# Side-chain substitutions in a minibinder against GemA

The target is the GemA protein of Pseudomonadota, possibly a single domain of it.

Target sequence: MKDEKKRLISAVHVGKNQLAMDDDTYRSLLNQVTGKTSTLKMSLWELRKVLEAMKSKGFKYKKTSTRRQSPPSRGATVDKLRAIWITMHQHGFVEDGSEAALDAYVRRQTKSENNGEGIAAAAWLQGETCNKVLESLKYWHRREMAAVLKKNGIYSLSGHRKSWPIAKAPYDYVSAAYEGQRL

Starting design, a 67-residue minibinder: ESFAERRLRNMFIYAYVVLREEINEFVDANGDGLSSEEREELKMILYSYLHPIMSRLYRFARSLINQ

In silico complex, binder last:
């Protein structure tokens, strides 16, 4: 979330410059769209609304690539992997939240599928292999959260129409319950 | 943790799970004009508003049973 926020803030500043807006015009646009005069404390939703307003005025956002170490990722699945890895680190389930540690995990998880070599970076994951690594990481994270919930006396989870024992509850429900115990 | 405190905590965990389920269903049913990425972002935004509200309610209720 914070990295996406920084990207959106940067895109808004690029839009201001591309549209040649002076400060008064810029702050008036921000205020009209969001009720705020600075991007610093805007939510992701507010930042997207500002970008849409700028696009309607002719802004064409081009993603800036200034440092490239690996092939670009091919979808939102890699971003989901990164988010889960960071969350597992914040929860204390993984010791090292860095991209390098995630890459090592990816290599271990893909070792047998890529001719025994594995895939060296999360950014290089594609297609079905990326989905399998994501599902494996979600399964690990789910197990860790479920263990904590069970230790805290939560043995089942329910939605409106369905319930599960904690060992079988879907990832999204286990994640919701885990965040619910942090109220 | 007393029995009452544990029961209150579990009730709020259950309520939080159900409310996130409702958010998910609402966004999925009414988000036809949004990409799947935009739907997920909207869900995360709504969770970010829900959690502090639930936390304030939980802490208030907990303070009442400790008096």
């Amino acid at each position: 979330m914070k990295d996406e926020k920084k990207r959106l803030i940067s895109a808004v500043h690029v839009g201001k410059n591309q549209l040649a807006m002076d400060d008064d015009t810029y702050r008036s646009l921000l205020n009209q769209v969001t009720g705020k005069t600075s991007t610093l404390k805007m939510s992701l939703w507010e930042l997207r609304k500002v970008l849409e307003a700028m696009k309607s005025k002719g802004f064409k956002y081009k993603k800036t690539s200034t440092r490239r170490q690996s092939p670009p990722s091919r979808g939102a699945t890699v971003d989901k992997l990164r988010a889960i890895w960071i969350t597992m680190h914040q929860h204390g389930f993984v010791e090292d939240g860095s991209e390098a540690a995630l890459d090592a995990y990816v290599r271990r998880q893909t070792k047998s599928e890529n001719n025994g070599e594995g895939i060296a970076a999360a950014a290089w994951l594609q297609g079905e292999t990326c989905n399998k690594v994501l599902e494996s990481l979600k399964y690990w994270h789910r197990r860790e959260m479920a263990a904590v919930l069970k230790k805290n006396g939560i043995y089942s989870l329910s939605g409106h129409r369905k319930s599960w024992p904690i060992a079988k509850a879907p990832y999204d429900y286990v994640s919701a319950a885990y965040e619910g115990q942090r109220l | 943790e007393s029995f009452a405190e544990r029961r209150l905590r579990n009730m709020f965990i259950y309520a939080y799970v159900v409310l996130r389920e409702e958010i998910n269903e609402f966004v999925d049913a009414n988000g036809d004009g949004l990409s799947s990425e935009e739907r997920e972002e909207l869900k995360m935004i709504l969770y970010s508003y829900l959690h502090p509200i639930m936390s304030r309610l939980y802490r208030f209720a907990r303070s009442l049973i400790n008096q």

The site centers on the target helix bearing Tyr173 to Gln181, the terminal Leu183, and the nearby stretch from Asn152 to His160. The binder engages it through two helices. All structures and binding effects described here are computed, not measured.

Substitutions are always in the binder, and each variant is built on and compared with the working design, the best so far.

## 1. Positions 10, 18, 45 and 59

With aspartate in place of Asn10, threonine in place of Val18, leucine in place of Ile45 and tyrosine in place of Arg59, the binder is expected to bind far less tightly. The latter three settle against target His160, Trp45 and Leu183, respectively, while Asp10 only grazes target Ile154. A charge beside that hydrophobic residue may be costly.

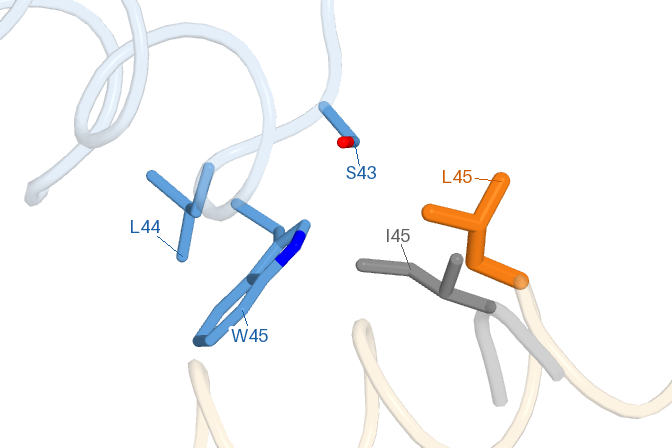
Leucine in place of Ile45 near target Ser43, Leu44 and Trp45, with the old side chain gray, the new orange and the target blue. Here and below, any dashes link polar atoms that lie close in one sampled model; the discussion ignores those that don't recur across predictions.

## 2. Positions 14 and 20

The variant with tryptophan in place of Tyr14 and lysine in place of Arg20 shows much poorer predicted binding. The original residues rest on target Ser158 and Ala176. No reliable complex emerges, so crowding by the larger ring is only a conjecture.

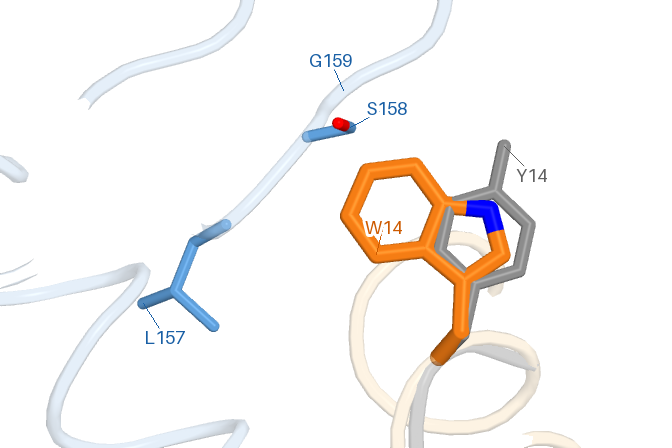
Tryptophan in place of Tyr14, overlaid on the earlier complex near target Leu157, Ser158 and Gly159.

## 3. Positions 10 and 13

Judged against the working design, aspartate in place of Asn10 with alanine in place of Ile13 confers greatly diminished predicted binding. The binder's placement becomes uncertain. Ile13 covers target Ala177, Gly180 and Gln181, a surface that alanine is probably too small to fill.

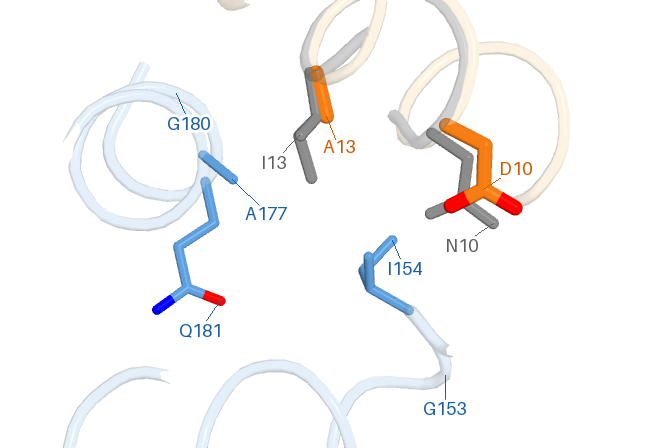
Alanine at 13 and aspartate at 10, overlaid on the earlier complex near target Ile154, Ala177 and Gly180.

## 4. Positions 9, 20, 38 and 59

It seems from modelling that the variant with asparagine in place of Arg9, alanine in place of Arg20, glycine in place of Glu38 and histidine in place of Arg59 binds far less strongly. Position 9 loses its hydrogen bond to the target's Asn152 backbone. The binder shifts, Ala20 meets target Tyr173 instead of Ala176, and binder Val17 loses contact with both. Glycine may also destabilize the second helix.

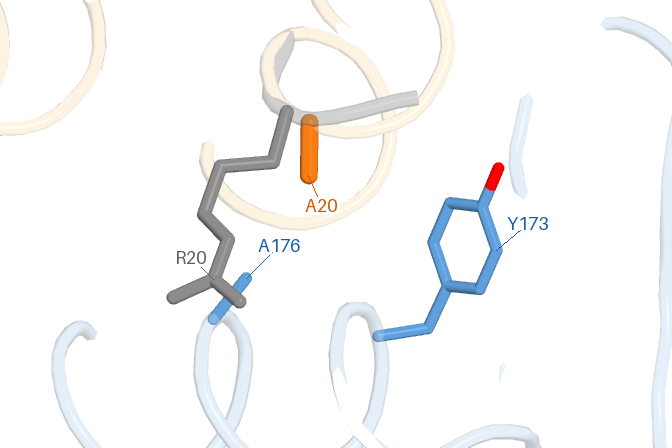
Alanine in place of Arg20 near target Tyr173 and Ala176, with the old binder superimposed.

## 5. Positions 13, 16, 21 and 41

With glutamine in place of Ile13, tryptophan in place of Tyr16, aspartate in place of Glu21 and arginine in place of Glu41, the binder is expected to bind much less tightly. No dependable arrangement is found. Three well-connected residues change together, including Glu21, whose hydrogen bonds to target Tyr173 and the His160 backbone may be beyond aspartate's reach.

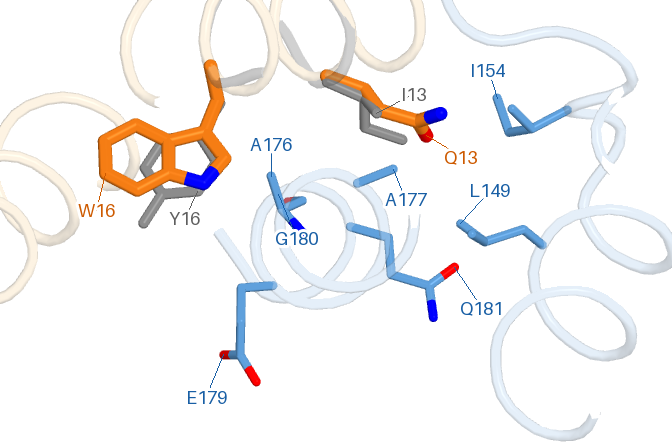
Glutamine at 13 and tryptophan at 16, overlaid on the earlier complex near target Ala176, Ala177 and Gly180.

## 6. Positions 12, 13, 37 and 59

The variant with tyrosine in place of Phe12, valine in place of Ile13, lysine in place of Glu37 and tyrosine in place of Arg59 shows poorer predicted binding. The binder docks differently, with position 12 moving from target Leu183 to Gly180. Val13 keeps target Ala177 and gains Tyr173 but leaves Gly180 and Gln181, suggesting that hydrophobicity alone cannot replace isoleucine's fit.

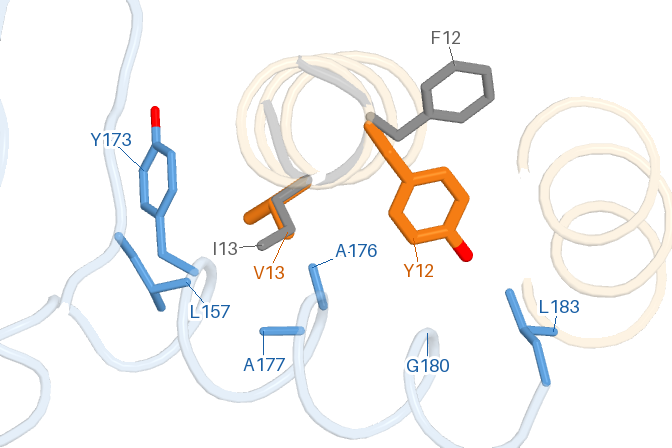
Valine at 13 and tyrosine at 12 near target Tyr173, Ala177 and Gly180, with the old binder superimposed.

## 7. Positions 13 and 14

Relative to the working design, glutamine in place of both Ile13 and Tyr14 confers diminished predicted binding. Gln14 gains a hydrogen bond to the target's Ser158 backbone, but Gln13 loses target Ala177. A polar amide plausibly suits that small nonpolar surface poorly.

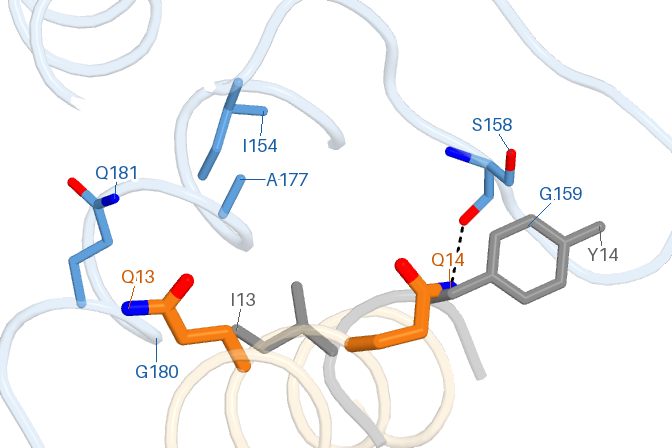
Glutamines at 13 and 14 near target Ser158, Ala177, Gly180 and Gln181.

## 8. Positions 9, 12, 13 and 44

The variant with glutamine in place of Arg9, tryptophan in place of both Phe12 and Ile13, and valine in place of Met44 appears in modelling to bind far less strongly. Its position on the target is unresolved. Two adjacent indole rings may be too bulky where the binder lies close to target Gly180.

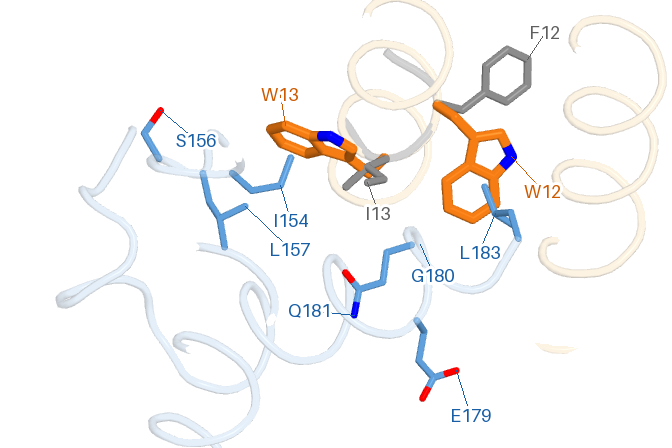
Tryptophans at 12 and 13, overlaid on the earlier complex near target Ile154, Gly180 and Leu183.

## 9. Positions 12, 16, 22 and 54

With methionine in place of Phe12, leucine in place of Tyr16, arginine in place of Glu22 and asparagine in place of Met54, the binder is expected to bind far less tightly. It adopts another orientation, in which positions 12, 16 and 54 all lose target Leu183 and position 22 loses target His160. Leu16 retains only target Ala176, so dismantling the hydrophobic cover over Leu183 is a likely contributor.

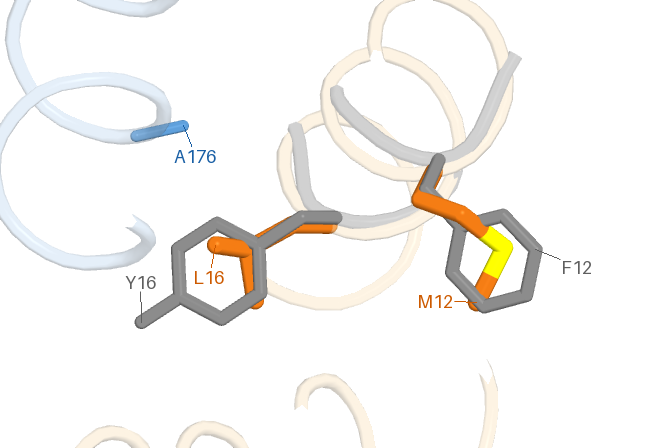
Leucine at 16 and methionine at 12, shown with target Ala176 and the old binder superimposed.

## 10. Positions 37 and 41

The variant with arginine in place of Glu37 and leucine in place of Glu41 shows poorer predicted binding. Arg37 keeps target Ala76 and adds a salt bridge to target Asp79, while position 41 still makes no lasting contact. These contacts do not explain the decline.

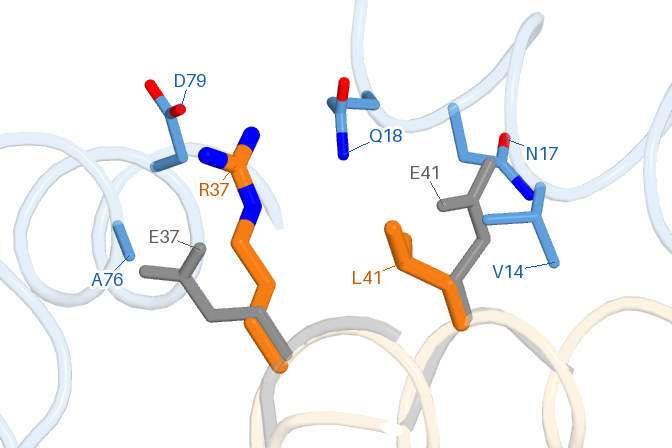
Arginine at 37 and leucine at 41 near target Ala76 and Asp79, with the old binder superimposed.

## 11. Positions 21 and 55

Against the working design, arginine in place of Glu21 with alanine in place of Ser55 confers greatly diminished predicted binding. The binder relocates, and neither new residue holds the target. Glu21's hydrogen bonds to target His160 and Tyr173 disappear, as does Ser55's to the target's Leu183 backbone. Arginine cannot accept such bonds and alanine lacks the hydroxyl, so either loss could matter.

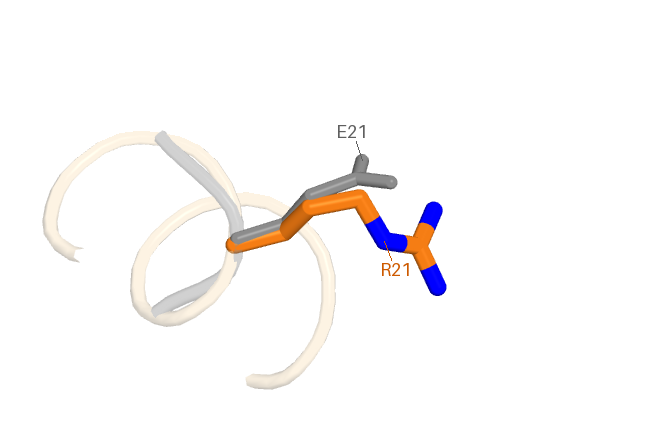
Arginine in place of Glu21, with the old binder superimposed and no target residue near enough to draw.

## 12. Positions 14, 22, 41 and 55

Modelling suggests that the variant with histidine in place of Tyr14, arginine in place of Glu22, methionine in place of Glu41 and threonine in place of Ser55 binds less strongly. His14 lies against target Leu157 instead of Ser158. Positions 22 and 55 lose their hydrogen bonds to target His160 and Leu183, which may account for the decline.

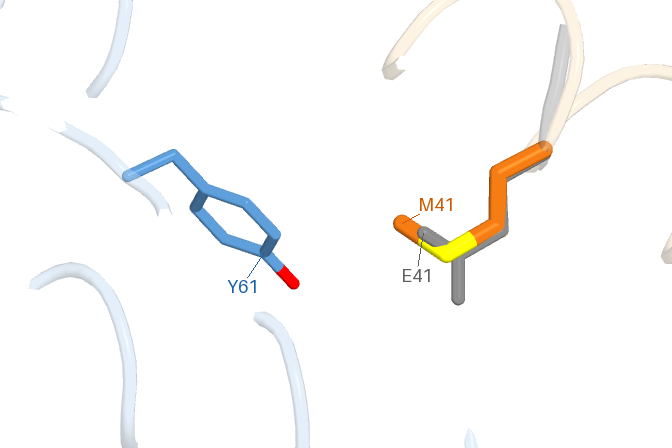
Methionine in place of Glu41 near target Tyr61, with the old binder superimposed.

## 13. Positions 25 and 51

With arginine in place of both Glu25 and His51, the binder is expected to bind more tightly. Arg25 reaches target His160, where glutamate had no stable partner. Arg51 preserves histidine's contacts with the target's Glu179 backbone and Leu183, adding a salt bridge to Glu179 and a hydrogen bond to the Arg182 backbone. Its length and multiple donors seem suited to this end of the target helix, although the two substitutions share the credit. This variant becomes the working design.

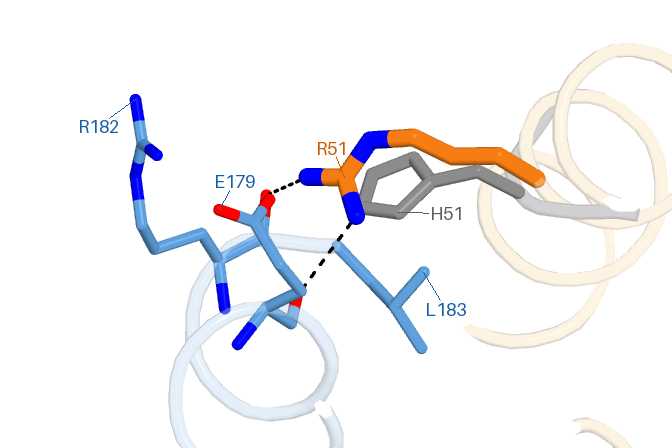
Arginine in place of His51 near target Glu179, Arg182 and Leu183, with the old binder superimposed.

## 14. Positions 37, 38, 51 and 55

The variant with serine in place of Glu37, isoleucine in place of Glu38, glutamine in place of Arg51 and glycine in place of Ser55 shows much poorer predicted binding. Gln51 keeps only the hydrogen bond to the target's Glu179 backbone, and Gly55 scarcely meets target Leu183. Binder Phe12 and Tyr16 also leave Leu183, consistent with a loosened grip on the target's terminus.

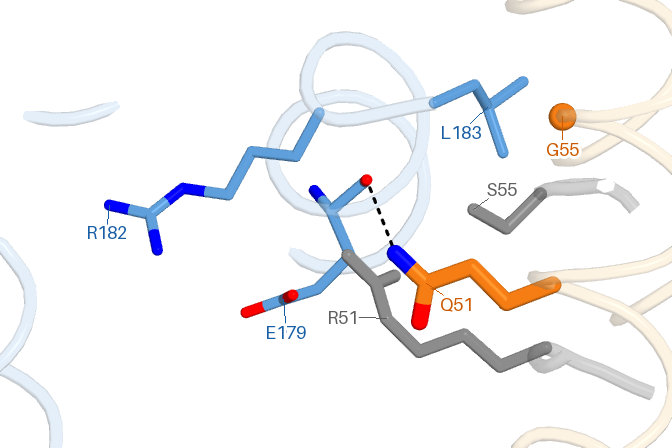
Glutamine at 51 and glycine at 55 near target Glu179, Arg182 and Leu183.

## 15. Positions 7, 10, 25 and 51

Compared with the working design, isoleucine in place of Arg7, aspartate in place of Asn10, aspartate in place of Arg25 and histidine in place of Arg51 confer greatly diminished predicted binding. Asp25 forms a salt bridge with target Arg161, but His51 gives up the Glu179 salt bridge and the Arg182 contacts on the target. Asp10 again only brushes target Ile154. Either loss may outweigh the new ion pair.

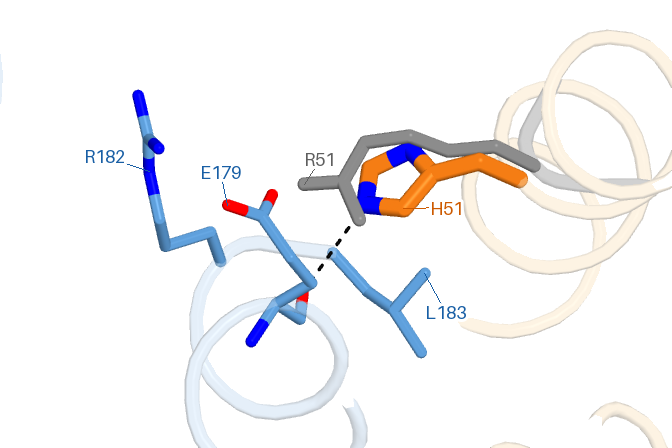
Histidine in place of Arg51 near target Glu179, Arg182 and Leu183, with the old binder superimposed.

## 16. Positions 10, 14, 36 and 40

It seems from modelling that the variant with isoleucine in place of Asn10, glutamine in place of Tyr14, glutamate in place of Ser36 and aspartate in place of Glu40 binds more strongly. Positions 36 and 40, previously unengaged, both form salt bridges with target Lys80. Gln14 trades packing on target Ile154 and Leu157 for a hydrogen bond to the Ser158 backbone. That bond also appears in variant 7, hinting that Gln13 was the liability there. Ile10 touches the target only lightly, so weak contact alone cannot explain the Asp10 results. All four substitutions enter the working design, their contributions unseparated.

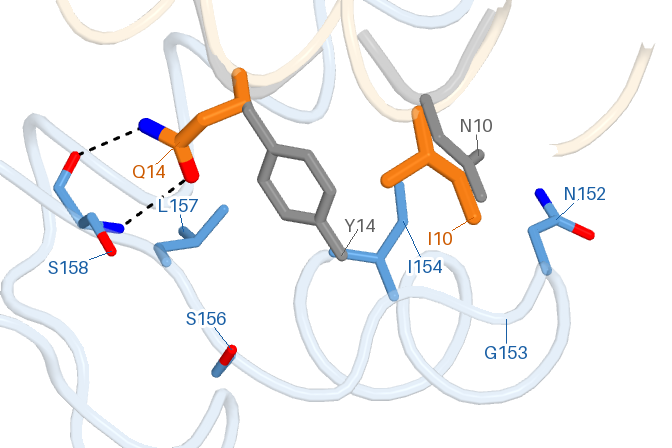
Glutamine at 14 and isoleucine at 10 near target Gly153, Ile154 and Ser158.

## 17. Positions 37 and 41

With tyrosine in place of Glu37 and histidine in place of Glu41, the binder is expected to bind about as tightly. Position 37 loses target Ala76 and position 41 remains unengaged, suggesting that this contact contributes little. The working design is retained.

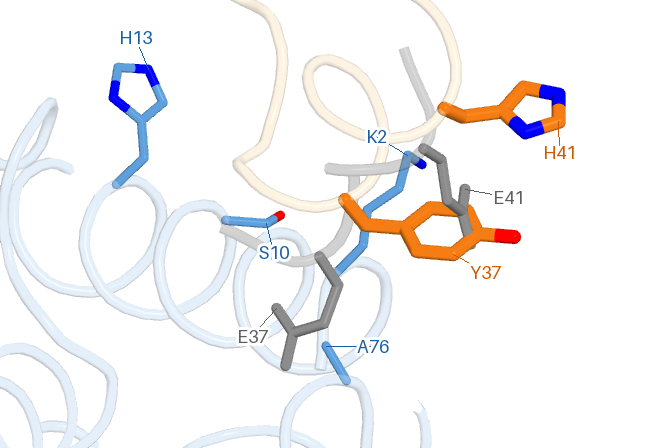
Tyrosine at 37 and histidine at 41 near target Ser10, His13 and Ala76.

## The final design and what the target favors

The best design is variant 16, which carries Ile10, Gln14, Arg25, Glu36, Asp40 and Arg51. It is predicted to bind far better than the starting design, with a confidently modelled interface.

Final sequence: ESFAERRLRIMFIQAYVVLREEINRFVDANGDGLSEEERDELKMILYSYLRPIMSRLYRFARSLINQ

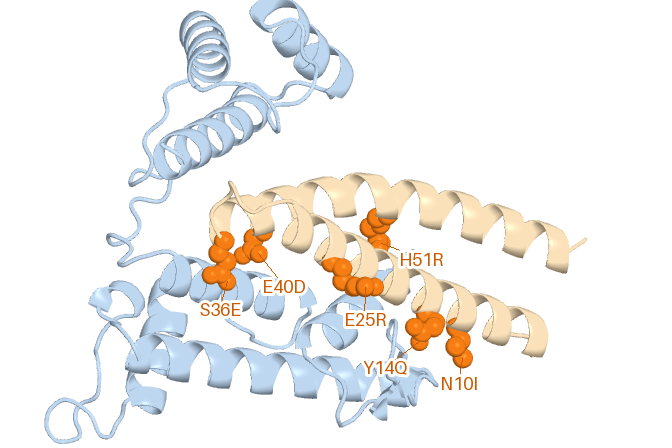
The final complex, with the target pale blue, the binder pale orange and the substituted side chains as orange spheres.

The predictions favor a closely fitted hydrophobic center. Binder Ile13, Tyr16 and Val17 cover the target helix around Ala176, Ala177 and Gly180, while Tyr16, Met54 and Tyr58 surround target Leu183.

Around it, they favor polar side chains that reach the target's backbone: binder Arg9 to Asn152, Gln14 to Ser158, Glu21 to His160 (and the Tyr173 side chain), Ser55 to Leu183, and Arg51 to Glu179 and Arg182. In the final model, Arg51 keeps these hydrogen bonds but lacks the earlier salt bridge and sits near the like charge of target Arg182. Binder Arg25 rests on target His160, and acidic residues at 36 and 40 pair with target Lys80.

The predictions disfavor smaller, polar or bulkier replacements for binder Ile13, aspartate at 10, replacement of Glu21 or Ser55, and shorter side chains at 51. Because every variant combines substitutions, these preferences remain inferences. A new salt bridge alone, as variants 10 and 15 show, does not ensure better predicted binding.